The target is a DUF2018 family protein from Campylobacterales.

Target sequence: MSELQYLPLLNVEYFKAFNNTENIEIQNAVKISLMMVKGFREILDELNFDEEKLRTLQFNLDDNYEVVEEIFKTMNESEIKKNLDDLLTQMVKLEMEIGDLILEHRHAS

Starting antibody Fv, numbered sequentially along VH and VL: VH: EVQLVESGGGVVQPGGSLRLSCAASGFTFSSYDMHWVRQAPGKGLEWVSVIYSNVDQSYYADSVKGRFSISRDDSKNSLYLQMNSLRTEDTALYYCAKEIDVELITSSSDWGTFDVWGQGTTVTVSS VL: QSVLTQPPSASGTPGQRVTISCSGSSSDFLFGGINWYQQLPGTAPKLLIYSNNKRPSGVPDRFSGSKSGTSASLAISGLQSEDEADYYCAAGKFSNKAVFGGGTKLTVL

The two are predicted to dock like this:
């Protein structure tokens, strides 16, 4: 599979705008999200299905989503807030894609 | 007939422990993700925990993390909930629930669907 | 802890059509399947609707579900006195957990 087949919306170019913000909480949220994307790619690049690793990634995404959402709720309307809303949506899409992969494997069994 | 029967509820003091059991019959227990869901008196439903069928892994609601432990014994068709450090807010009717057949799930958005529930077992935490 | 929003009560007369609404966050609705459970007085919940609009075997077709945007609806046509119950919507999550609504008490007048 291509390295971005499951996660086309979470590439490094999408997050460049976040790295220039002065808000340290937003910078940390972006860094955490990028680390999660890299971790998921490493699981896929191993060419082995591993439901336990995929479930762990889902749990970490779910927990991180709650942290990022709390930051988002405290922000005034801005282009940065709009970009953070897009990031939250992409994190949910990643959870869904992981779930779809697990489901496909369970169907094949 | 698919059936789930909970037991092990009772009255305990705050800080106490209880172990709930759920006896399953009428389906291949080892093939299904299993859940605990609770309902405080006069309140709504609250998801508590899941244990998966395919991996040695479990997930918990934040309100019970670190205090509750879900487990299963597939050879006995049984699901368990070990509840430690109980609090008054843990007072509830505890249901065992079976996840819907994976063949009926067409998208991962359909997970977390409970097609069979037991009658529940009552846990009361009071001083 | 996340909770989906339902009206606390609803009512109708026998033979009428009644709808019960459910709403929640984007993450619960945009990518989540919405389920509906019926809880008759003194009994365990029973699955009425899953995957937004599907009925399990044995549920009459006078029960129907729909989802649009961040809102979902349970409709009961041909209302009967035995439909008097609490009704819960729930969002299934990709990690198999569920987020429940607060419940709606349906009274049949």
């Amino acid at each position: 599979m291509s390295e971005l087949q499951y996660l086309p919306l979470l590439n490094v170019e999408y997050f460049k705008a976040f790295n220039n913000t002065e808000n340290i909480e937003i910078q940390n949220a972006v860094k955490i999200s990028l680390m999660m994307v890299k971790g998921f790619r490493e699981i896929l690049d191993e060419l082995n299905f591993d439901e336990e690793k995929l479930r762990t990634l889902q749990f970490n995404l779910d927990d991180n989503y709650e942290v990022v959402e709390e930051i988002f709720k405290t922000m005034n309307e801005s282009e940065i807030k709009k970009n953070l809303d897009d990031l939250l949506t992409q994190m949910v899409k990643l959870e869904m894609e992981i779930g779809d992969l697990i489901l496909e494997h369970r169907h094949a069994s | 007939e698919v059936q789930l029967v909970e037991s092990g509820g009772g009255v305990v003091q705050p800080g106490g422990s209880l172990r709930l059991s759920c006896a399953a019959s009428g389906f291949t227990f080892s093939s299904y993700d299993m859940h605990w869901v609770r309902q405080a008196p006069g309140k709504g439903l609250e998801w508590v925990s899941v244990i998966y069928s395919n991996v040695d892994q479990s997930y918990y609601a934040d309100s019970v993390k670190g205090r509750f432990s879900i487990s299963r014994d597939d050879s006995k068709n049984s699901l368990y909930l070990q509840m430690n450090s109980l609090r008054t807010e843990d007072t509830a009717l505890y249901y065992c629930a079976k996840e819907i057949d994976v063949e009926l799930i067409t998208s991962s958005s359909d997970w977390g669907t409970f097609d069979v529930w037991g009658q529940g077992t009552t846990v009361t935490v009071s001083s | 802890q996340s909770v989906l929003t339902q009206p606390p009560s609803a009512s109708g007369t026998p033979g009428q059509r009644v709808t019960i609404s459910c709403s929640g966050s984007s993450s619960d609705f945009l990518f989540g399947g919405i389920n509906w459970y019926q809880q008759l007085p003194g009994t365990a919940p029973k699955l009425l609707i899953y995957s937004n609009n599907k009925r399990p075997s044995g549920v009459p077709d006078r029960f129907s579900g729909s989802k649009s945007g961040t809102s979902a609806s349970l409709a009961i046509s041909g209302l009967q006195s035995e439909d008097e119950a609490d009704y819960y919507c729930a969002a299934g999550k990709f990690s198999n957990k569920a987020v429940f609504g607060g419940g709606t008490k349906l009274t049949v007048l």

All structures and effects on binding here are computed predictions, not measurements.

The first mutant, with arginine in place of VH Gln57 and glutamate in place of VH Tyr59, loses a great deal of predicted affinity. Originally, VH Gln57 rests against target Glu52 and Phe59 and hydrogen-bonds to Thr56, while VH Tyr59 meets the same phenylalanine and bonds to target Asp63. The mutant has no reliable pose, so the blame cannot be divided.

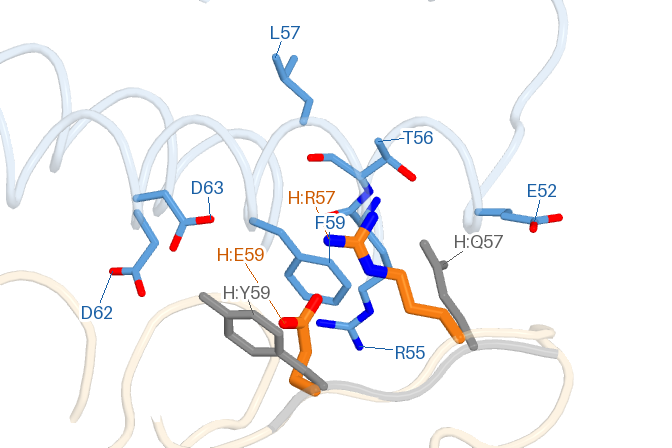
Arginine at VH 57 and glutamate at VH 59, overlaid on the earlier pose near target Glu52, Phe59 and Asp63, with old side chains gray, new ones orange and the target blue. Throughout, dashed lines are the polar contacts of just the one model drawn; only those that persist from model to model count as bonds in the text.

The predicted outcome for isoleucine in place of VH Tyr52 plus arginine in place of VH Ser58 is a large loss against the running best, still the starting design. The tyrosine lies against target Arg55 and Phe59, whereas the serine only grazes Phe59. Removing the ring is a plausible cause, but the new contacts are uncertain.

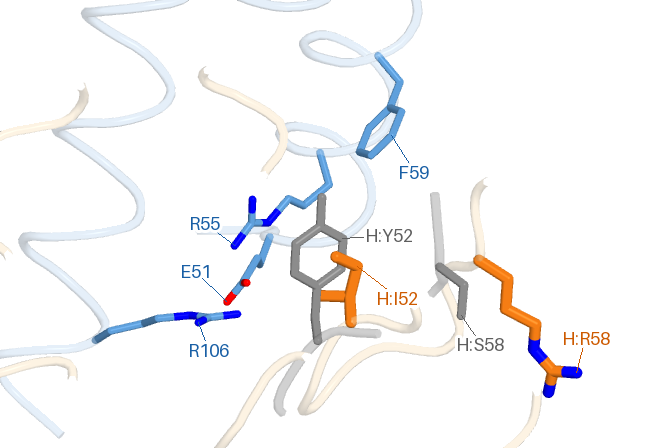
Isoleucine at VH 52 and arginine at VH 58, with target Arg55 and Phe59.

With lysine in place of VH Tyr59, the binder's modelled hold loosens. Lysine keeps contact with target Phe59 and forms salt bridges to Asp62 and Asp63. However, VH Asp33 loses its bridge to target Arg106 and VH Tyr52 leaves target Arg55, so the new charge pairs may come at the expense of fit elsewhere.

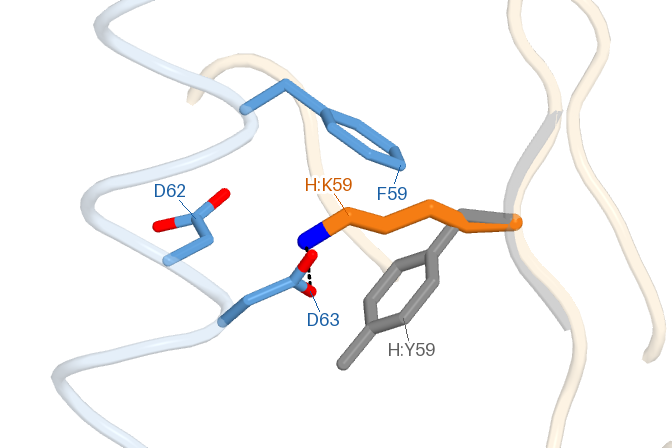
Lysine at VH 59 near target Phe59, Asp62 and Asp63, with the old binder overlaid on the new pose.

For glutamate in place of VH Ser108 and isoleucine in place of VH Trp111, the prediction is a steep loss of affinity. The small serine fits against target Gly99 and hydrogen-bonds to Asp100 and the Met96 backbone, while the tryptophan covers target Arg55, Ile102 and Leu103. No dependable pose emerges; repulsion from Asp100 and reduced hydrophobic coverage could both contribute.

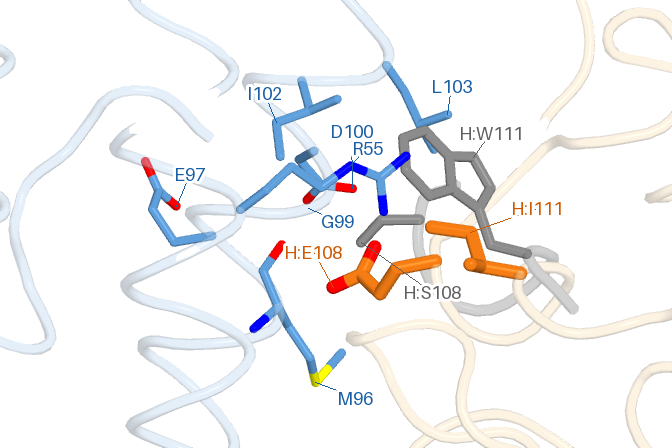
Glutamate at VH 108 and isoleucine at VH 111, with target Asp100, Ile102 and Leu103.

Glutamate in place of VH Gln57 is a predicted step back from the running best. The hydrogen bond to target Thr56 survives, but the contact with target Phe59 goes. A negative charge now sits beside target Glu52, which probably suits the site less than the neutral amide.

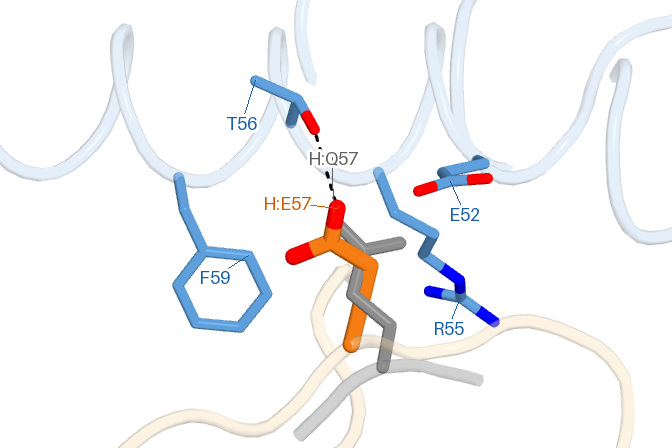
Glutamate at VH 57, with target Glu52, Thr56 and Phe59.

The mutant with tryptophan in place of VH Tyr52 and tyrosine in place of VL Phe94 loses much of its expected affinity. VL Phe94 normally leans on target Glu95 and Met96, its backbone bonding to Arg55 and Gln58. Both mutations enlarge an interface aromatic, so crowding is possible, though there is no trustworthy pose to confirm it.

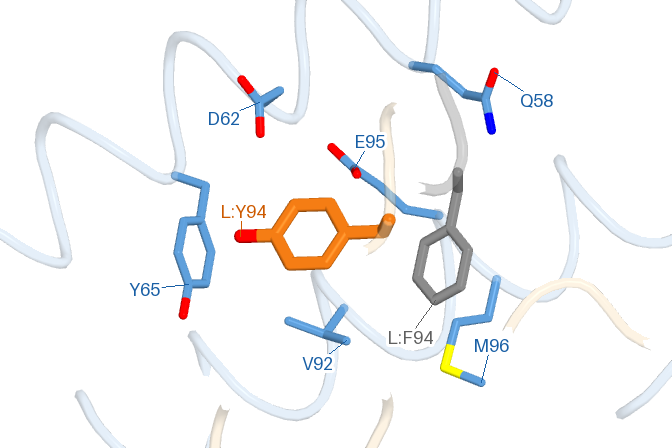
Tyrosine at VL 94, with target Gln58, Glu95 and Met96.

The computed outcome for alanine in place of VH Tyr52 and asparagine in place of VH Ser108 is a heavy loss. Alanine cannot supply the ring's contacts with target Arg55 and Phe59, and asparagine may be too bulky beside target Gly99. Both ideas are inferences, since the mutant cannot be placed with confidence.

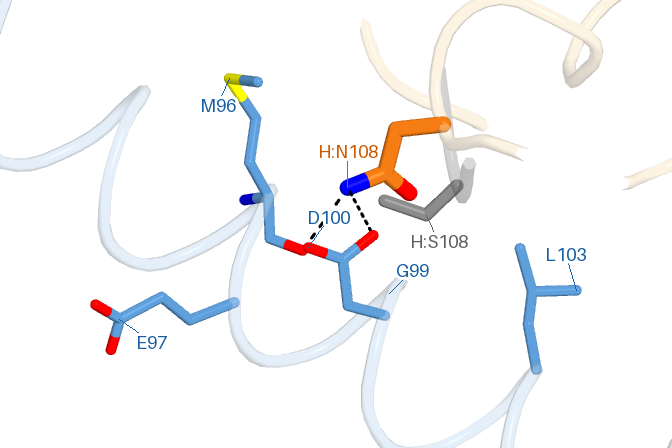
Asparagine at VH 108, with target Met96, Gly99 and Asp100.

With glutamate in place of VL Phe94, the predicted hold loosens drastically. The new pose is unresolved, but swapping a hydrophobic ring for a carboxylate beside target Glu95 and Met96 presumably sacrifices packing and adds repulsion.

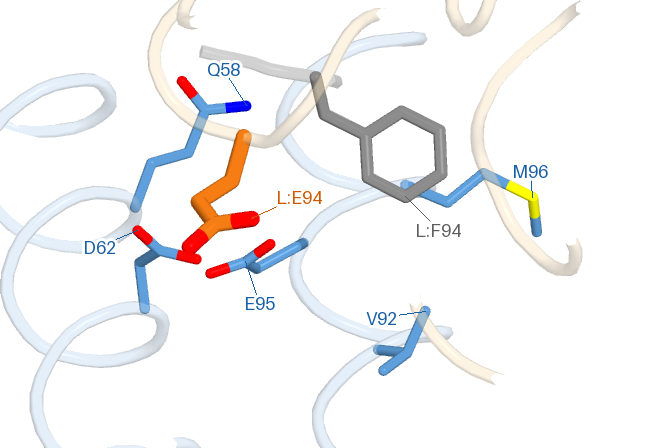
Glutamate at VL 94, overlaid on the earlier pose near target Glu95 and Met96.

For valine in place of VH Ile105, the prediction is a gain of affinity, and this mutant becomes the running best. Valine preserves both the contact with target Leu103 and the backbone hydrogen bond to His107. VH Trp111 now also reaches target Gly99, suggesting that the shorter side chain lets CDR-H3 settle closer.

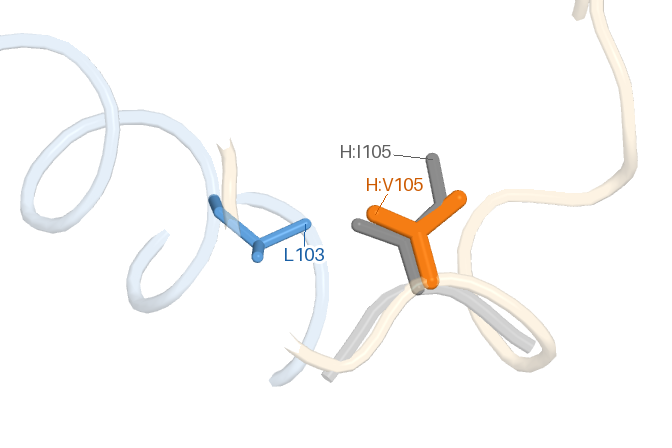
Valine at VH 105, with target Leu103.

Asparagine in place of VH Asp33 is a modelled regression from the running best. The salt bridge to target Arg106 gives way to glancing contact with Arg55 and Arg106, and VL Phe94 loses its backbone bond to target Arg55. VH Ser53 picks up a hydrogen bond to Arg106, apparently too little compensation here.

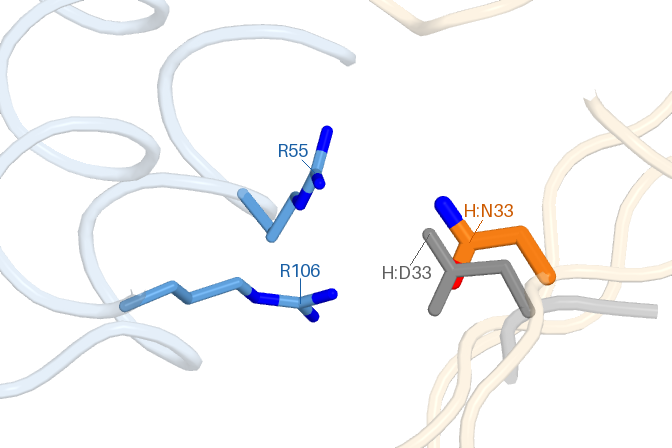
Asparagine at VH 33, with target Arg55 and Arg106.

The mutant with aspartate in place of VH Tyr52 drops sharply in predicted affinity. Aspartate forms a salt bridge to target Arg55 but gives up the ring's packing on Arg55 and Phe59. CDR-H3 suffers too: VH Trp111 leaves target Arg55 and Gly99, and VH Val105 loses its bond to target His107. Shape seems to matter more here than charge pairing.

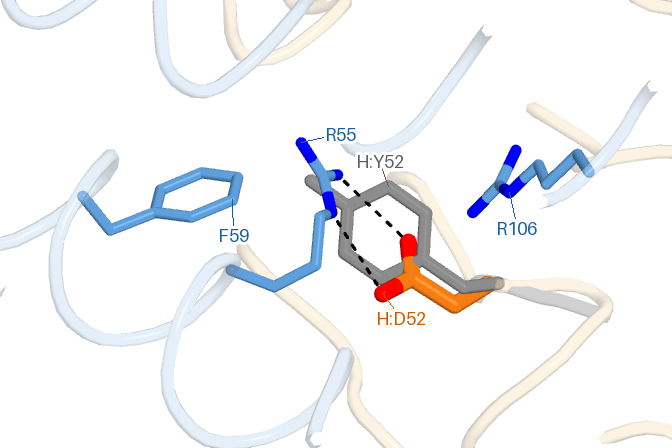
Aspartate at VH 52, with target Arg55, Phe59 and Arg106.

The expected outcome for tryptophan in place of VH Tyr52, this time alone, is a large loss. No credible pose shows what replaces the contacts with target Arg55 and Phe59. Since smaller, acidic and larger replacements all fare badly, the site probably needs something close to tyrosine's shape.

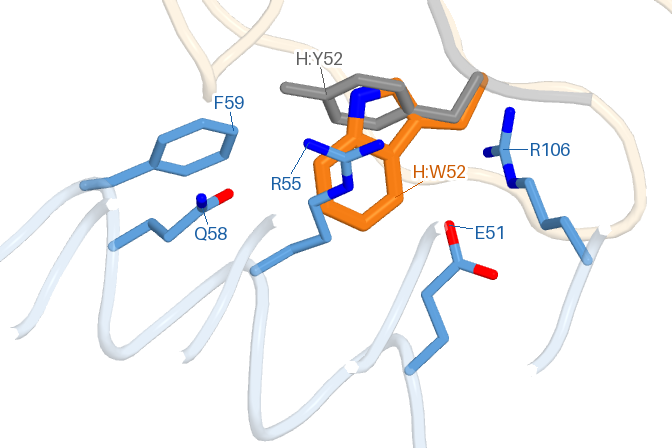
Tryptophan at VH 52, overlaid on the earlier pose near target Arg55 and Phe59.

With asparagine in place of VL Asp28 and lysine in place of VL Gly32, the modelled hold tightens, and both mutations join VH Val105 in the running best. Neither original residue touches the target consistently, nor does the lysine, but the asparagine meets target Val92 and makes a backbone hydrogen bond to Tyr65. Target Asp62 trades its salt bridge with VL Lys97 for a hydrogen bond with VL Ser95. A more positive loop may suit this acidic target, though neither mutation is tested alone.

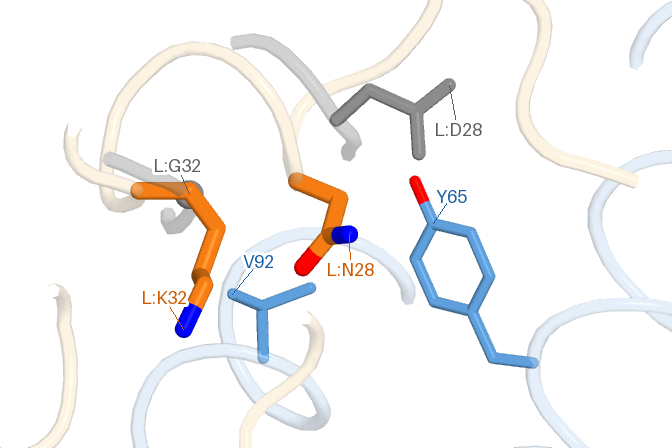
Asparagine at VL 28 and lysine at VL 32, with target Tyr65 and Val92 and the old binder overlaid on the new pose.

For valine in place of VH Asn54 and arginine in place of VL Ser95, the prediction is a major loss of affinity. VH 54 switches its contact from target Arg106 to Glu52. The serine's packing on target Phe59 and hydrogen bond to Asp62 reduce to a backbone bond to Asp62, and VH Asp33 loses its bridge to Arg106. This suggests a shifted binder, which either mutation might cause.

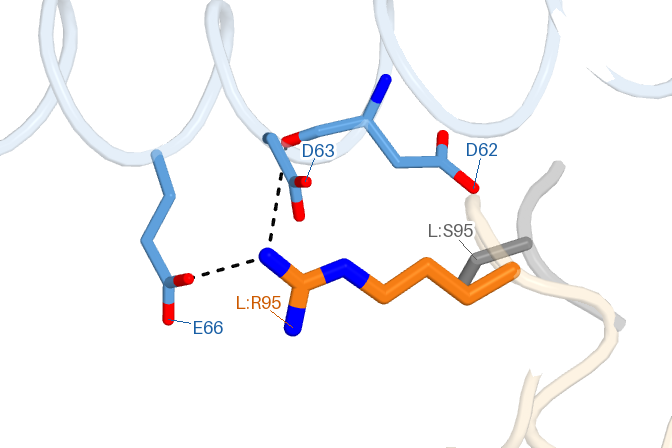
Arginine at VL 95 near target Asp62, Asp63 and Glu66, with the old binder overlaid on the new pose.

Histidine in place of VH Gln57 with tyrosine in place of VH Ser107 is a predicted setback. Histidine touches target Phe59 but drops glutamine's hydrogen bonds to Thr56 and the Glu52 backbone. Tyrosine rests on target Asp100, which the serine only brushes. VL Lys32 gains a salt bridge to target Glu95 while VH Asp33 loses its own to Arg106, and the losses apparently dominate.

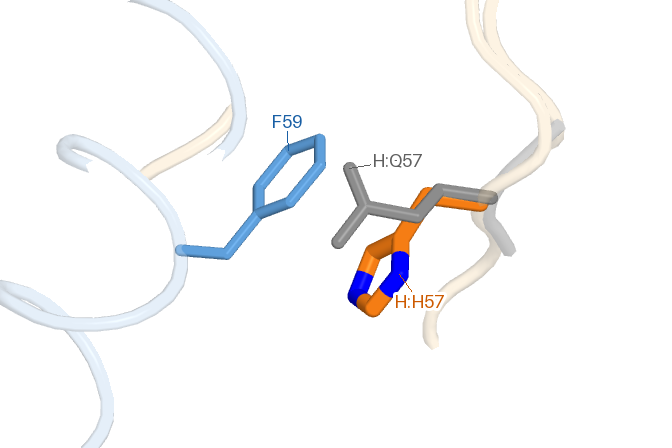
Histidine at VH 57 near target Phe59, with the old binder overlaid on the new pose.

The mutant with asparagine in place of VH Asp33 and valine in place of VL Ile34 gains predicted affinity, and both mutations are kept. Again the bridge to target Arg106 disappears, but VH Ser53 now bonds to that arginine through both backbone and side chain. VL 34 makes no lasting target contact before or after; VL Ser27 gains target Leu88, while VL Phe94 and Ser95 shed some contacts. These changes do not clearly explain the gain. Valine may act indirectly, but the running best has also changed since the asparagine was tried alone.

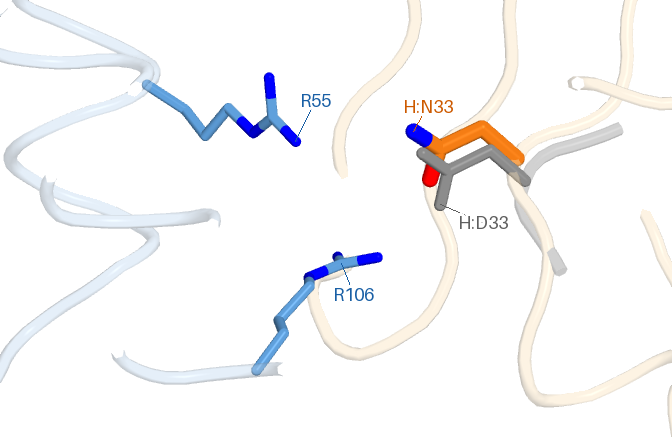
Asparagine at VH 33, with target Arg55 and Arg106.

That mutant is the overall best, predicted to bind far better than the start. It carries VH Asn33 and Val105 with VL Asn28, Lys32 and Val34.

Final sequence: VH: EVQLVESGGGVVQPGGSLRLSCAASGFTFSSYNMHWVRQAPGKGLEWVSVIYSNVDQSYYADSVKGRFSISRDDSKNSLYLQMNSLRTEDTALYYCAKEIDVELVTSSSDWGTFDVWGQGTTVTVSS VL: QSVLTQPPSASGTPGQRVTISCSGSSSNFLFKGVNWYQQLPGTAPKLLIYSNNKRPSGVPDRFSGSKSGTSASLAISGLQSEDEADYYCAAGKFSNKAVFGGGTKLTVL

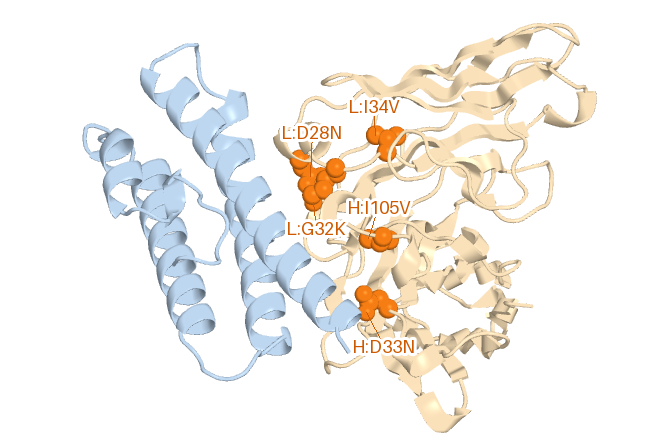
The final complex, with the target pale blue, the binder pale orange and side chains that differ from the start as orange spheres.

For this target, the predictions favor keeping the aromatics: VH Tyr52 on target Arg55, VH Tyr59 on target Phe59, VH Trp111 over target Ile102 and Leu103, and VL Phe31 and Phe94 around target Val92. They favor compact CDR-H3 side chains, with VH Val105 against target Leu103 and probably VH Ser108 beside target Gly99 and Asp100. Neutral hydrogen bonders fill in the rest: VH Gln57 to target Thr56, VH Ser53 to target Arg106, and the VL Asn28 backbone to target Tyr65. A less acidic CDR-L1 also looks helpful, with VL Lys32 pairing with target Glu95 in the final model.

The predictions argue against resizing VH Tyr52, placing acids beside target Glu52 or Glu95, and trading a well-packed ring for a salt bridge. Neutralizing VH Asp33 is favored only in combination with the VL mutations.